The target is a glyoxalase/fosfomycin resistance/dioxygenase domain-containing protein.

Target sequence: MEPTIYLFFKGNCFEAMTRYAEVLGGEIGGVFRNGDAPDPESRMPGGDDLVMNMAMTLGRAMIMASDVPAEMYSKPAGFRVSIAPSSREDFDRIHDALAEDAQSVEMAPGETFWAERFAMFTDRYGTPWMLNFEGDKGSA

Starting minibinder sequence: GEKMYKIYVSPEAYVVLSEKKYEEFLEIAKKGSASAFFELAELFKKLFPGLSDFEAFSGANWMFFQAAAELKKEKQ

The two are predicted to dock like this:
Amino acid sequence: MEPTIYLFFKGNCFEAMTRYAEVLGGEIGGVFRNGDAPDPESRMPGGDDLVMNMAMTLGRAMIMASDVPAEMYSKPAGFRVSIAPSSREDFDRIHDALAEDAQSVEMAPGETFWAERFAMFTDRYGTPWMLNFEGDKGSA
Amino acid sequence: GEKMYKIYVSPEAYVVLSEKKYEEFLEIAKKGSASAFFELAELFKKLFPGLSDFEAFSGANWMFFQAAAELKKEKQ
């Protein structure tokens, strides 16, 4: 049994999920945007690009997401989406891509006692990431 | 007549709620919490057992947007 992540955004879900799939090697499985409803009267206010629901596969995991009304949005907090890159090169590639225009950087990339490279940041879409490349330190 | 609400759950599929069920789901959606979102998805699955999880989440979010619009009207 594997946990499933469901992410909420306040208008940039399609952009965020597409970027995550590109950077992490995921595959977008399903997308339903407001403007995809055939009847204009069945569409909600706020624009055709709002994502009513969206799904991505990443390896064996599934991530789902949607845009919610701004009034019902809460900034994600109290957790991290953790990625364990397989190499320093992979770490730097993922970090540079996801941390571009980050809302905040909680720990810049660097060495720690548990990891050869480690970073914590909140990306431009509000998702809180942790990148952890333990390298040789993971065997200690 | 009896008012019915057509809700697209994917580009190719929709469900129809009676006015009574629509109002029931709308009141849940007005809570605006993550738990209300998933409660609504479960109710969609119970009322329409053939829906996929994806379709049920789509319906729940549709109710969220309708609830936000209704709450905005109530403040005016």

All structures and binding effects here are model predictions, so experiments might show something different.

## Round 1: Phe65→Met

The binder's Phe65→Met, in helix 3, is predicted to diminish binding. The phenylalanine ring sits among target residues Met44, Leu50, Met52, Asp67, Val68 and Pro69, a largely hydrophobic patch. Methionine keeps most of these neighbours but loses Val68, and the adjacent binder Phe64 loses target Pro69. Binder Tyr8 gains a hydrogen bond to target Asp39, apparently too little to compensate. A flat, rigid ring probably fills this patch better than a flexible chain. The starting design remains the baseline.

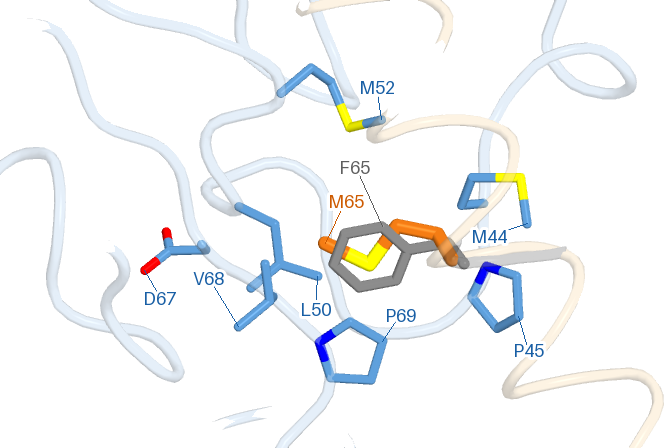
Phe65→Met, with the old side chain in gray, the new one in orange, and target residues including Met44, Leu50, Met52 and Val68 in blue. In every panel, a dashed line is a polar contact in that particular model; a bond that most other predictions lack is treated as absent in the text.

## Round 2: Tyr8→Gln and Gly32→Asp

With Tyr8→Gln in the binder's strand 1 and Gly32→Asp in a loop, predicted binding is weaker. Tyr8 lies against target Phe32, Ala37, Pro38 and Ser42. Glutamine adds hydrogen bonding to Ser42 but gives up Pro38, the kind of nonpolar surface that suits an aromatic ring. Binder Gly32 only grazes target Met72, and the aspartate finds no lasting partner. Binder Phe65 also loses target Met52. Lost packing may outweigh the new bonds, though either mutation could be responsible, and neither is kept.

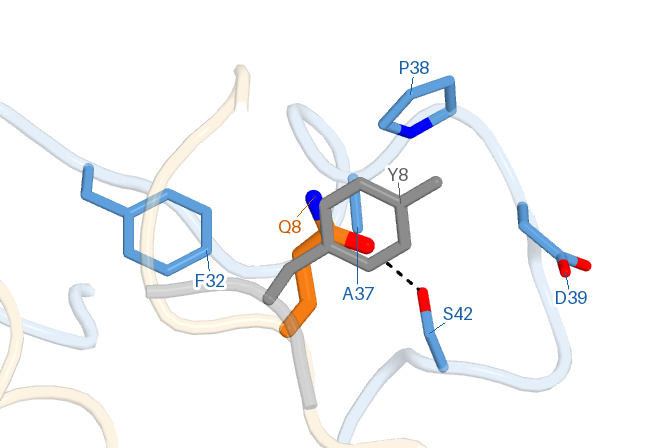
Tyr8→Gln beside target Phe32, Ala37, Pro38, Asp39 and Ser42.

## Round 3: Ser33→Asp and Ser58→Val

Together, Ser33→Asp in a binder loop and Ser58→Val in helix 3 are predicted to boost binding. Position 33 has no regular contact with the target before or after. Position 58 rests on target Phe32 in both designs, but valine offers the ring methyl groups where serine has a hydroxyl, which is plausibly a better match. Nearby, binder Phe57 gains target Asn53, while binder Tyr8 loses target Phe32 and binder Pro11 loses target Asp36. This round alone cannot divide the credit. Both mutations enter the baseline.

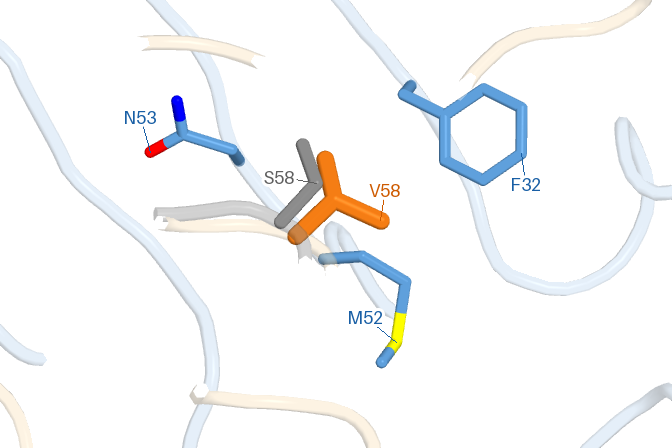
Ser58→Val with target Phe32, Met52 and Asn53.

## Round 4: Gly32→Leu and Trp62→Asn

Combining the binder loop mutation Gly32→Leu with Trp62→Asn in helix 3 makes predicted binding far weaker. In the baseline, Trp62 leans on target Met44 and hydrogen-bonds to the backbone of target Ser42, whereas Gly32 scarcely reaches target Met72. The variant cannot be placed reliably on the target, so its contacts are unknown. Trading a broad indole for a small amide is a likely cause, but replacing a glycine could also strain the loop. The baseline stands.

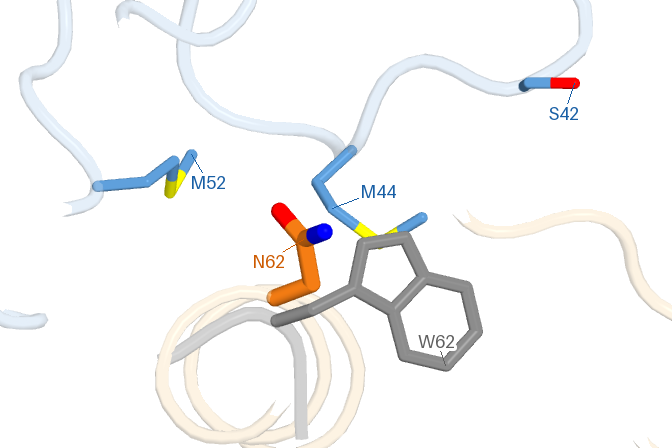
Trp62→Asn with target Ser42, Met44 and Met52.

## Round 5: Lys31→Glu and Val58→Ser

The binder takes Lys31→Glu in helix 1 along with the reversion Val58→Ser, and predicted binding is weaker. Neither lysine nor glutamate at position 31 engages the target. Serine still meets target Phe32, but some earlier shifts reverse: binder Phe57 loses target Asn53, and binder Pro11 regains target Asp36. This fits a preference for a nonpolar residue at position 58, although the charge reversal is not separated out here. Val58 and Lys31 stay.

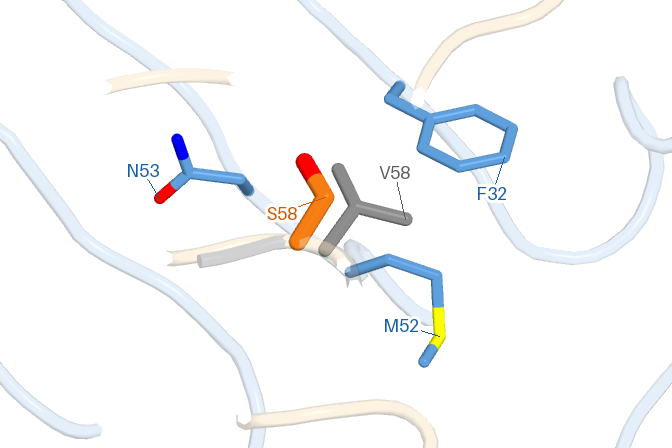
Val58→Ser near target Phe32, Met52 and Asn53.

## Round 6: Pro11→Leu and Phe37→Leu

Pro11→Leu in a binder loop, paired with Phe37→Leu in helix 2, is predicted to diminish binding sharply. Position 11 exchanges its contact with target Phe32 for one with target Asp36, a poorer partner for a hydrocarbon. Leu37 still reaches target Tyr6 and Phe8, but cannot make the ring-to-ring interactions open to phenylalanine. Target Phe8 also loses binder Phe38 and picks up the much smaller binder Ala34. The cost may come from the disturbed aromatic cluster, the loss of proline's rigidity, or both. The pair is dropped.

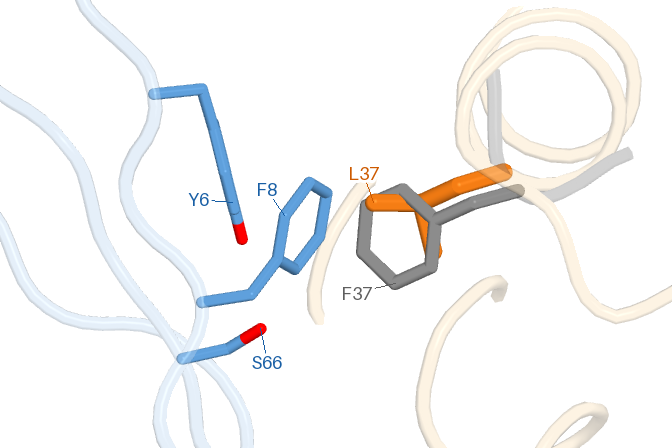
Phe37→Leu with target Tyr6, Phe8 and Ser66.

## Round 7: Ala29→Leu and Phe65→Tyr

When the binder carries Ala29→Leu in helix 1 and Phe65→Tyr in helix 3, predicted binding is much weaker. No trustworthy arrangement of the complex emerges, leaving only the old contacts as a guide. Tyrosine would bring a hydroxyl into the patch around target Met44, Leu50 and Val68, where it may lack room or a hydrogen-bond partner. Ala29 just brushes target Met72, and leucine could crowd that edge. Neither explanation is tested alone, and the baseline is unchanged.

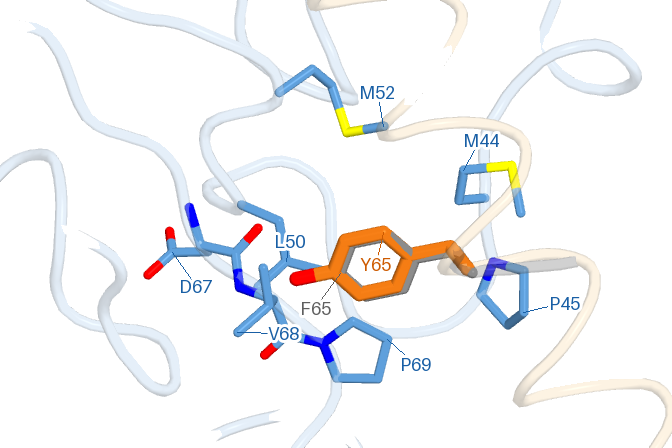
Phe65→Tyr among target residues including Met44, Leu50, Met52, Val68 and Pro69.

## Round 8: Tyr8→Asp and Leu71→Ile

Tyr8→Asp in strand 1 and Leu71→Ile in helix 3 of the binder leave predicted binding about the same. Aspartate retains the tyrosine's contacts with target Ala37, Pro38 and Ser42, and forms backbone-mediated hydrogen bonds with target Asp39 and Ser42. These may make up for the missing ring. Either residue at position 71 only skims target Met72, and binder Phe54 loses target Ala55. With no clear gain, the mutations are not carried forward.

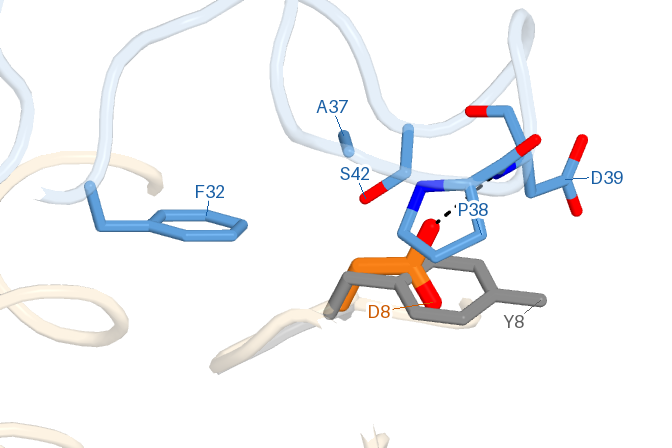
Tyr8→Asp beside target Phe32, Ala37, Pro38, Asp39 and Ser42.

## Round 9: Tyr8→Ser and Gln66→Ile

For the binder with Tyr8→Ser and the helix 3 mutation Gln66→Ile, predicted binding is weaker. Tyrosine covers target Ala37, Pro38, Asp39 and Ser42, a stretch that the short serine hardly reaches. Isoleucine preserves the glutamine's contact with target Met44, and binder Trp62 gains target Ala37 and Met52. Serine seems to give up the ring's packing without the hydrogen bonds that aspartate supplies, though isoleucine, a β-branched residue in a helix, may share the blame. Both are discarded.

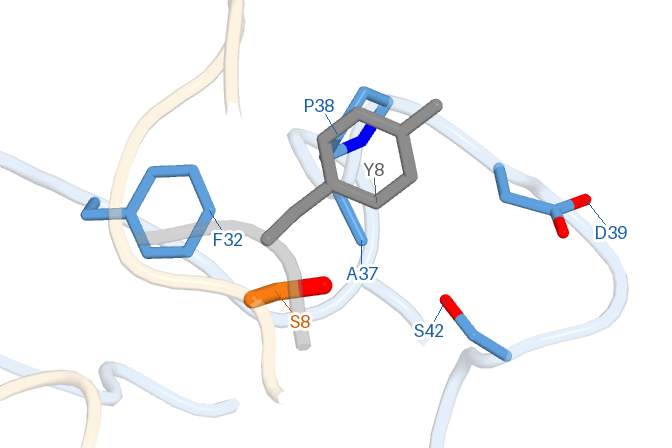
Tyr8→Ser with target Phe32, Ala37, Pro38, Asp39 and Ser42.

## Round 10: Phe54→Tyr and Phe57→Tyr

Adding hydroxyls to the binder's helix 3 through Phe54→Tyr and Phe57→Tyr is predicted to diminish binding. Phe54 lies across the target's strands at Gly30, Val31, Phe32, Asn53, Met54 and Ala55, with a backbone hydrogen bond to Asn53. Tyr54 loses all of this and meets target Met62 and Met64 instead. Tyr57 keeps target Tyr6 and Met64 but loses Asn53. The relocation at binder position 54 suggests that its original site does not accommodate a hydroxyl, although the two effects are not separated. The baseline keeps its phenylalanines.

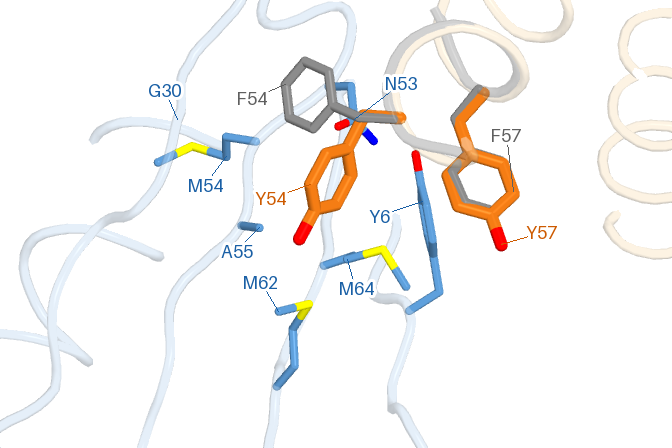
Phe54→Tyr and Phe57→Tyr with target residues including Tyr6, Gly30, Asn53, Met62 and Met64.

## Round 11: Phe57→Arg and Phe64→Ile

Phe57→Arg and Phe64→Ile, both in the binder's helix 3, give weaker predicted binding. Arginine holds on to target Asn53 and Met64 but loses Tyr6, and it introduces a charge without forming a salt bridge. Isoleucine retains target Pro69 and Met72 but no longer reaches Val68. Elsewhere, binder Val58 gains target Met52 and binder Phe54 loses target Ala55. Each mutation sheds a contact, so either could account for the result, and neither is adopted.

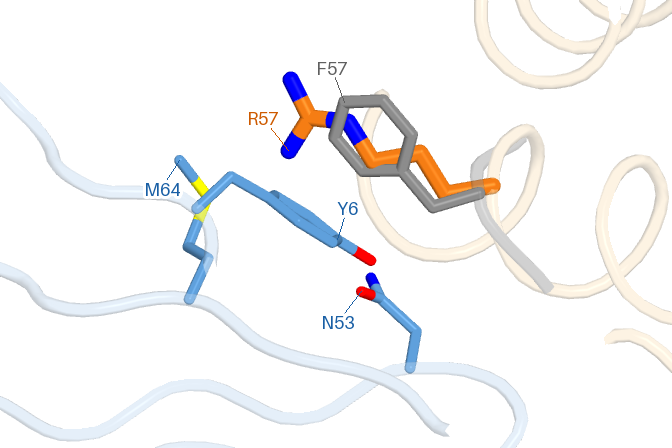
Phe57→Arg with target Tyr6, Asn53 and Met64.

## Round 12: Val9→Leu and Ala67→Ile

Enlarging two binder side chains, by Val9→Leu in strand 1 and Ala67→Ile in helix 3, is predicted to diminish binding. Before and after, position 9 is only marginally in touch with target Phe32, as is position 67 with target Met72. Binder Phe64 loses target Val68, perhaps through a small shift of the helix, but the contacts otherwise explain little. The baseline holds.

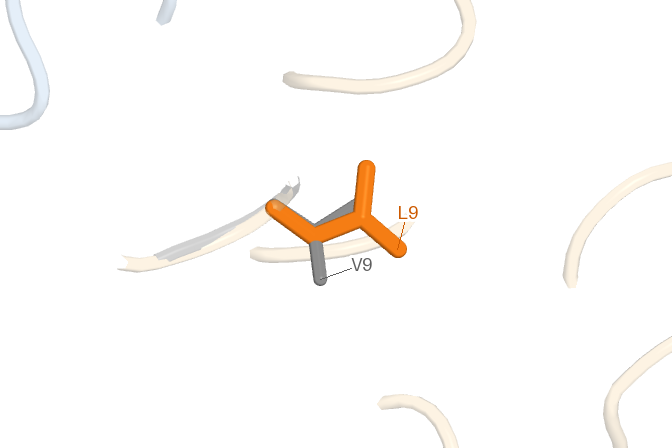
Val9→Leu, with no target residue near enough to be drawn.

## Round 13: Lys31→Glu

On its own, the binder's Lys31→Glu leaves predicted binding essentially unchanged. Neither side chain at this helix 1 position has a persistent target contact, and the mutation is not kept. The result does clarify round 5: since the charge reversal alone is neutral, the loss there points to Val58→Ser. That supports valine as the better partner for target Phe32.

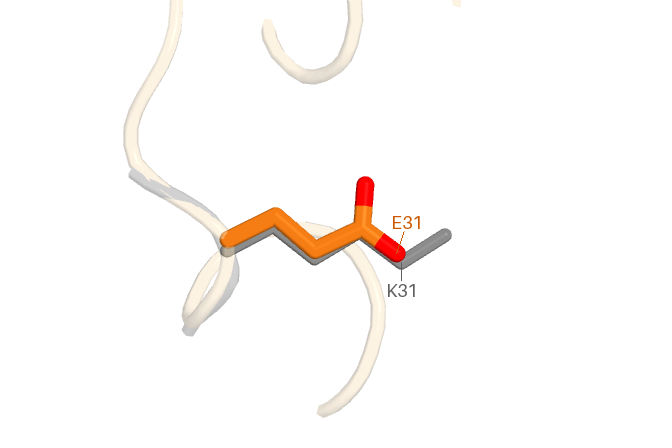
Lys31→Glu, with no target residue close enough to appear.

## Round 14: Lys21→Gln and Phe57→Thr

With Lys21→Gln in the binder's helix 1 and Phe57→Thr in helix 3, predicted binding is stronger. Position 21 makes no sustained target contact in either form. Threonine keeps target Tyr6 and Asn53 while releasing Met64. Binder Ala34, Phe37 and Val58 gain target Phe8, Val68 and Met52, respectively, although binder Phe54 loses target Ala55.

A compact residue at position 57 may let the surrounding surface settle closer, which the bulky tyrosine and arginine would not allow. This remains an inference, because each of these substitutions comes with a second mutation. Gln21 and Thr57 both join the baseline.

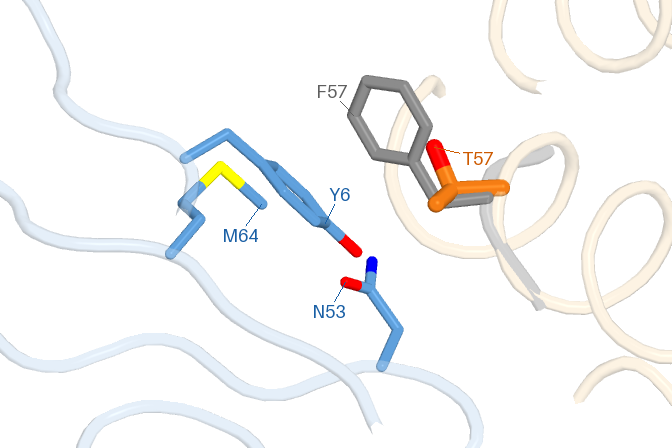
Phe57→Thr with target Tyr6, Asn53 and Met64.

## Round 15: Gln66→Arg

The single mutation Gln66→Arg, in the binder's helix 3, is predicted to boost binding. Like glutamine, arginine lies against target Met44, but it also hydrogen-bonds to the backbone of target Ser42. Its long aliphatic stem and hydrogen-donating tip seem well suited to doing both jobs.

Binder Trp62 gives up its own bond to that backbone and gains target Phe32 and Asn34, while binder Asn61 adds a hydrogen bond to the backbone of target Val51. These gains apparently outweigh the contacts lost between binder Phe37 and target Val68 and between binder Phe54 and target Phe32. Arg66 is carried forward.

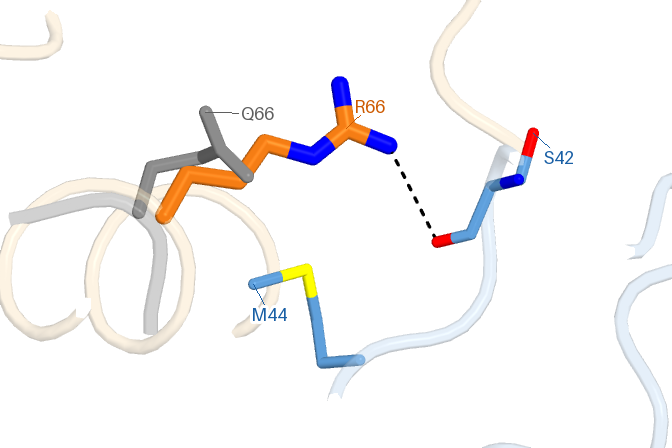
Gln66→Arg with target Ser42 and Met44.

## Round 16: Ala29→Gly and Phe38→Glu

After Ala29→Gly in the binder's helix 1 and Phe38→Glu in helix 2, predicted binding is weaker. Phe38 nestles against target Tyr6 and Phe8, whereas glutamate makes no stable contact, as might be expected of a carboxylate facing aromatic rings. Position 29 remains at the fringe of target Met72, and binder Phe64 loses target Val68. The missing ring is the likelier cause, although glycine may also loosen its helix. Neither mutation is kept.

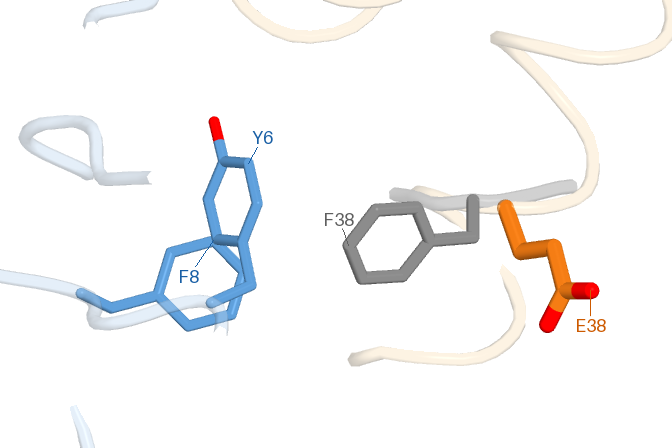
Phe38→Glu with target Tyr6 and Phe8.

## The resulting design

The best design is the baseline set in round 15, carrying Lys21→Gln, Ser33→Asp, Phe57→Thr, Ser58→Val and Gln66→Arg. Its predicted binding is far stronger than that of the starting design, and its interface is modelled with confidence.

Final sequence: GEKMYKIYVSPEAYVVLSEKQYEEFLEIAKKGDASAFFELAELFKKLFPGLSDFEATVGANWMFFRAAAELKKEKQ

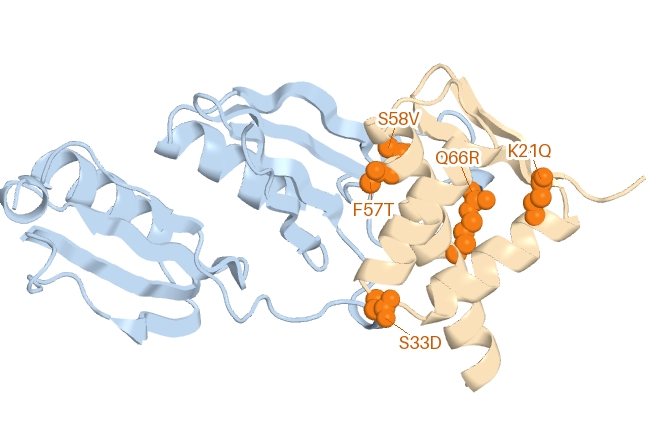
The whole final complex, with the target in pale blue, the binder in pale orange and the side chains that differ from the start as orange spheres.

## What this target wants

The predictions favor a largely hydrophobic interface carried by the binder's helix 3. Binder Phe54 lies on the target's strands, Trp62 spans the region of target Phe32, Met44 and Met52, and Phe64 and Phe65 cover the surface around target Val68 and Pro69. Binder Asn61, never varied, hydrogen-bonds to the target backbone. Among these anchors, the favored choices are a compact threonine at position 57, a small nonpolar valine at 58, and an arginine at 66 that reaches the backbone of target Ser42.

Outside that helix, the predictions favor aromatic rings at binder positions 37 and 38, facing target Tyr6 and Phe8. Binder position 8 does comparably with tyrosine or aspartate along target Ala37 to Ser42, while designs with glutamine or serine there fare worse. Binder Lys6 keeps a salt bridge to target Asp39, and binder Pro11 rests on target Phe32.

The changes to avoid, judging mostly from paired mutations, are adding hydroxyls to binder Phe54 or Phe65, replacing the rings at positions 37, 38, 62, 64 or 65, and returning position 58 to serine. Extra hydrophobic bulk at the margins, at binder positions 9, 29, 32 and 67, appears only in designs with weaker predicted binding.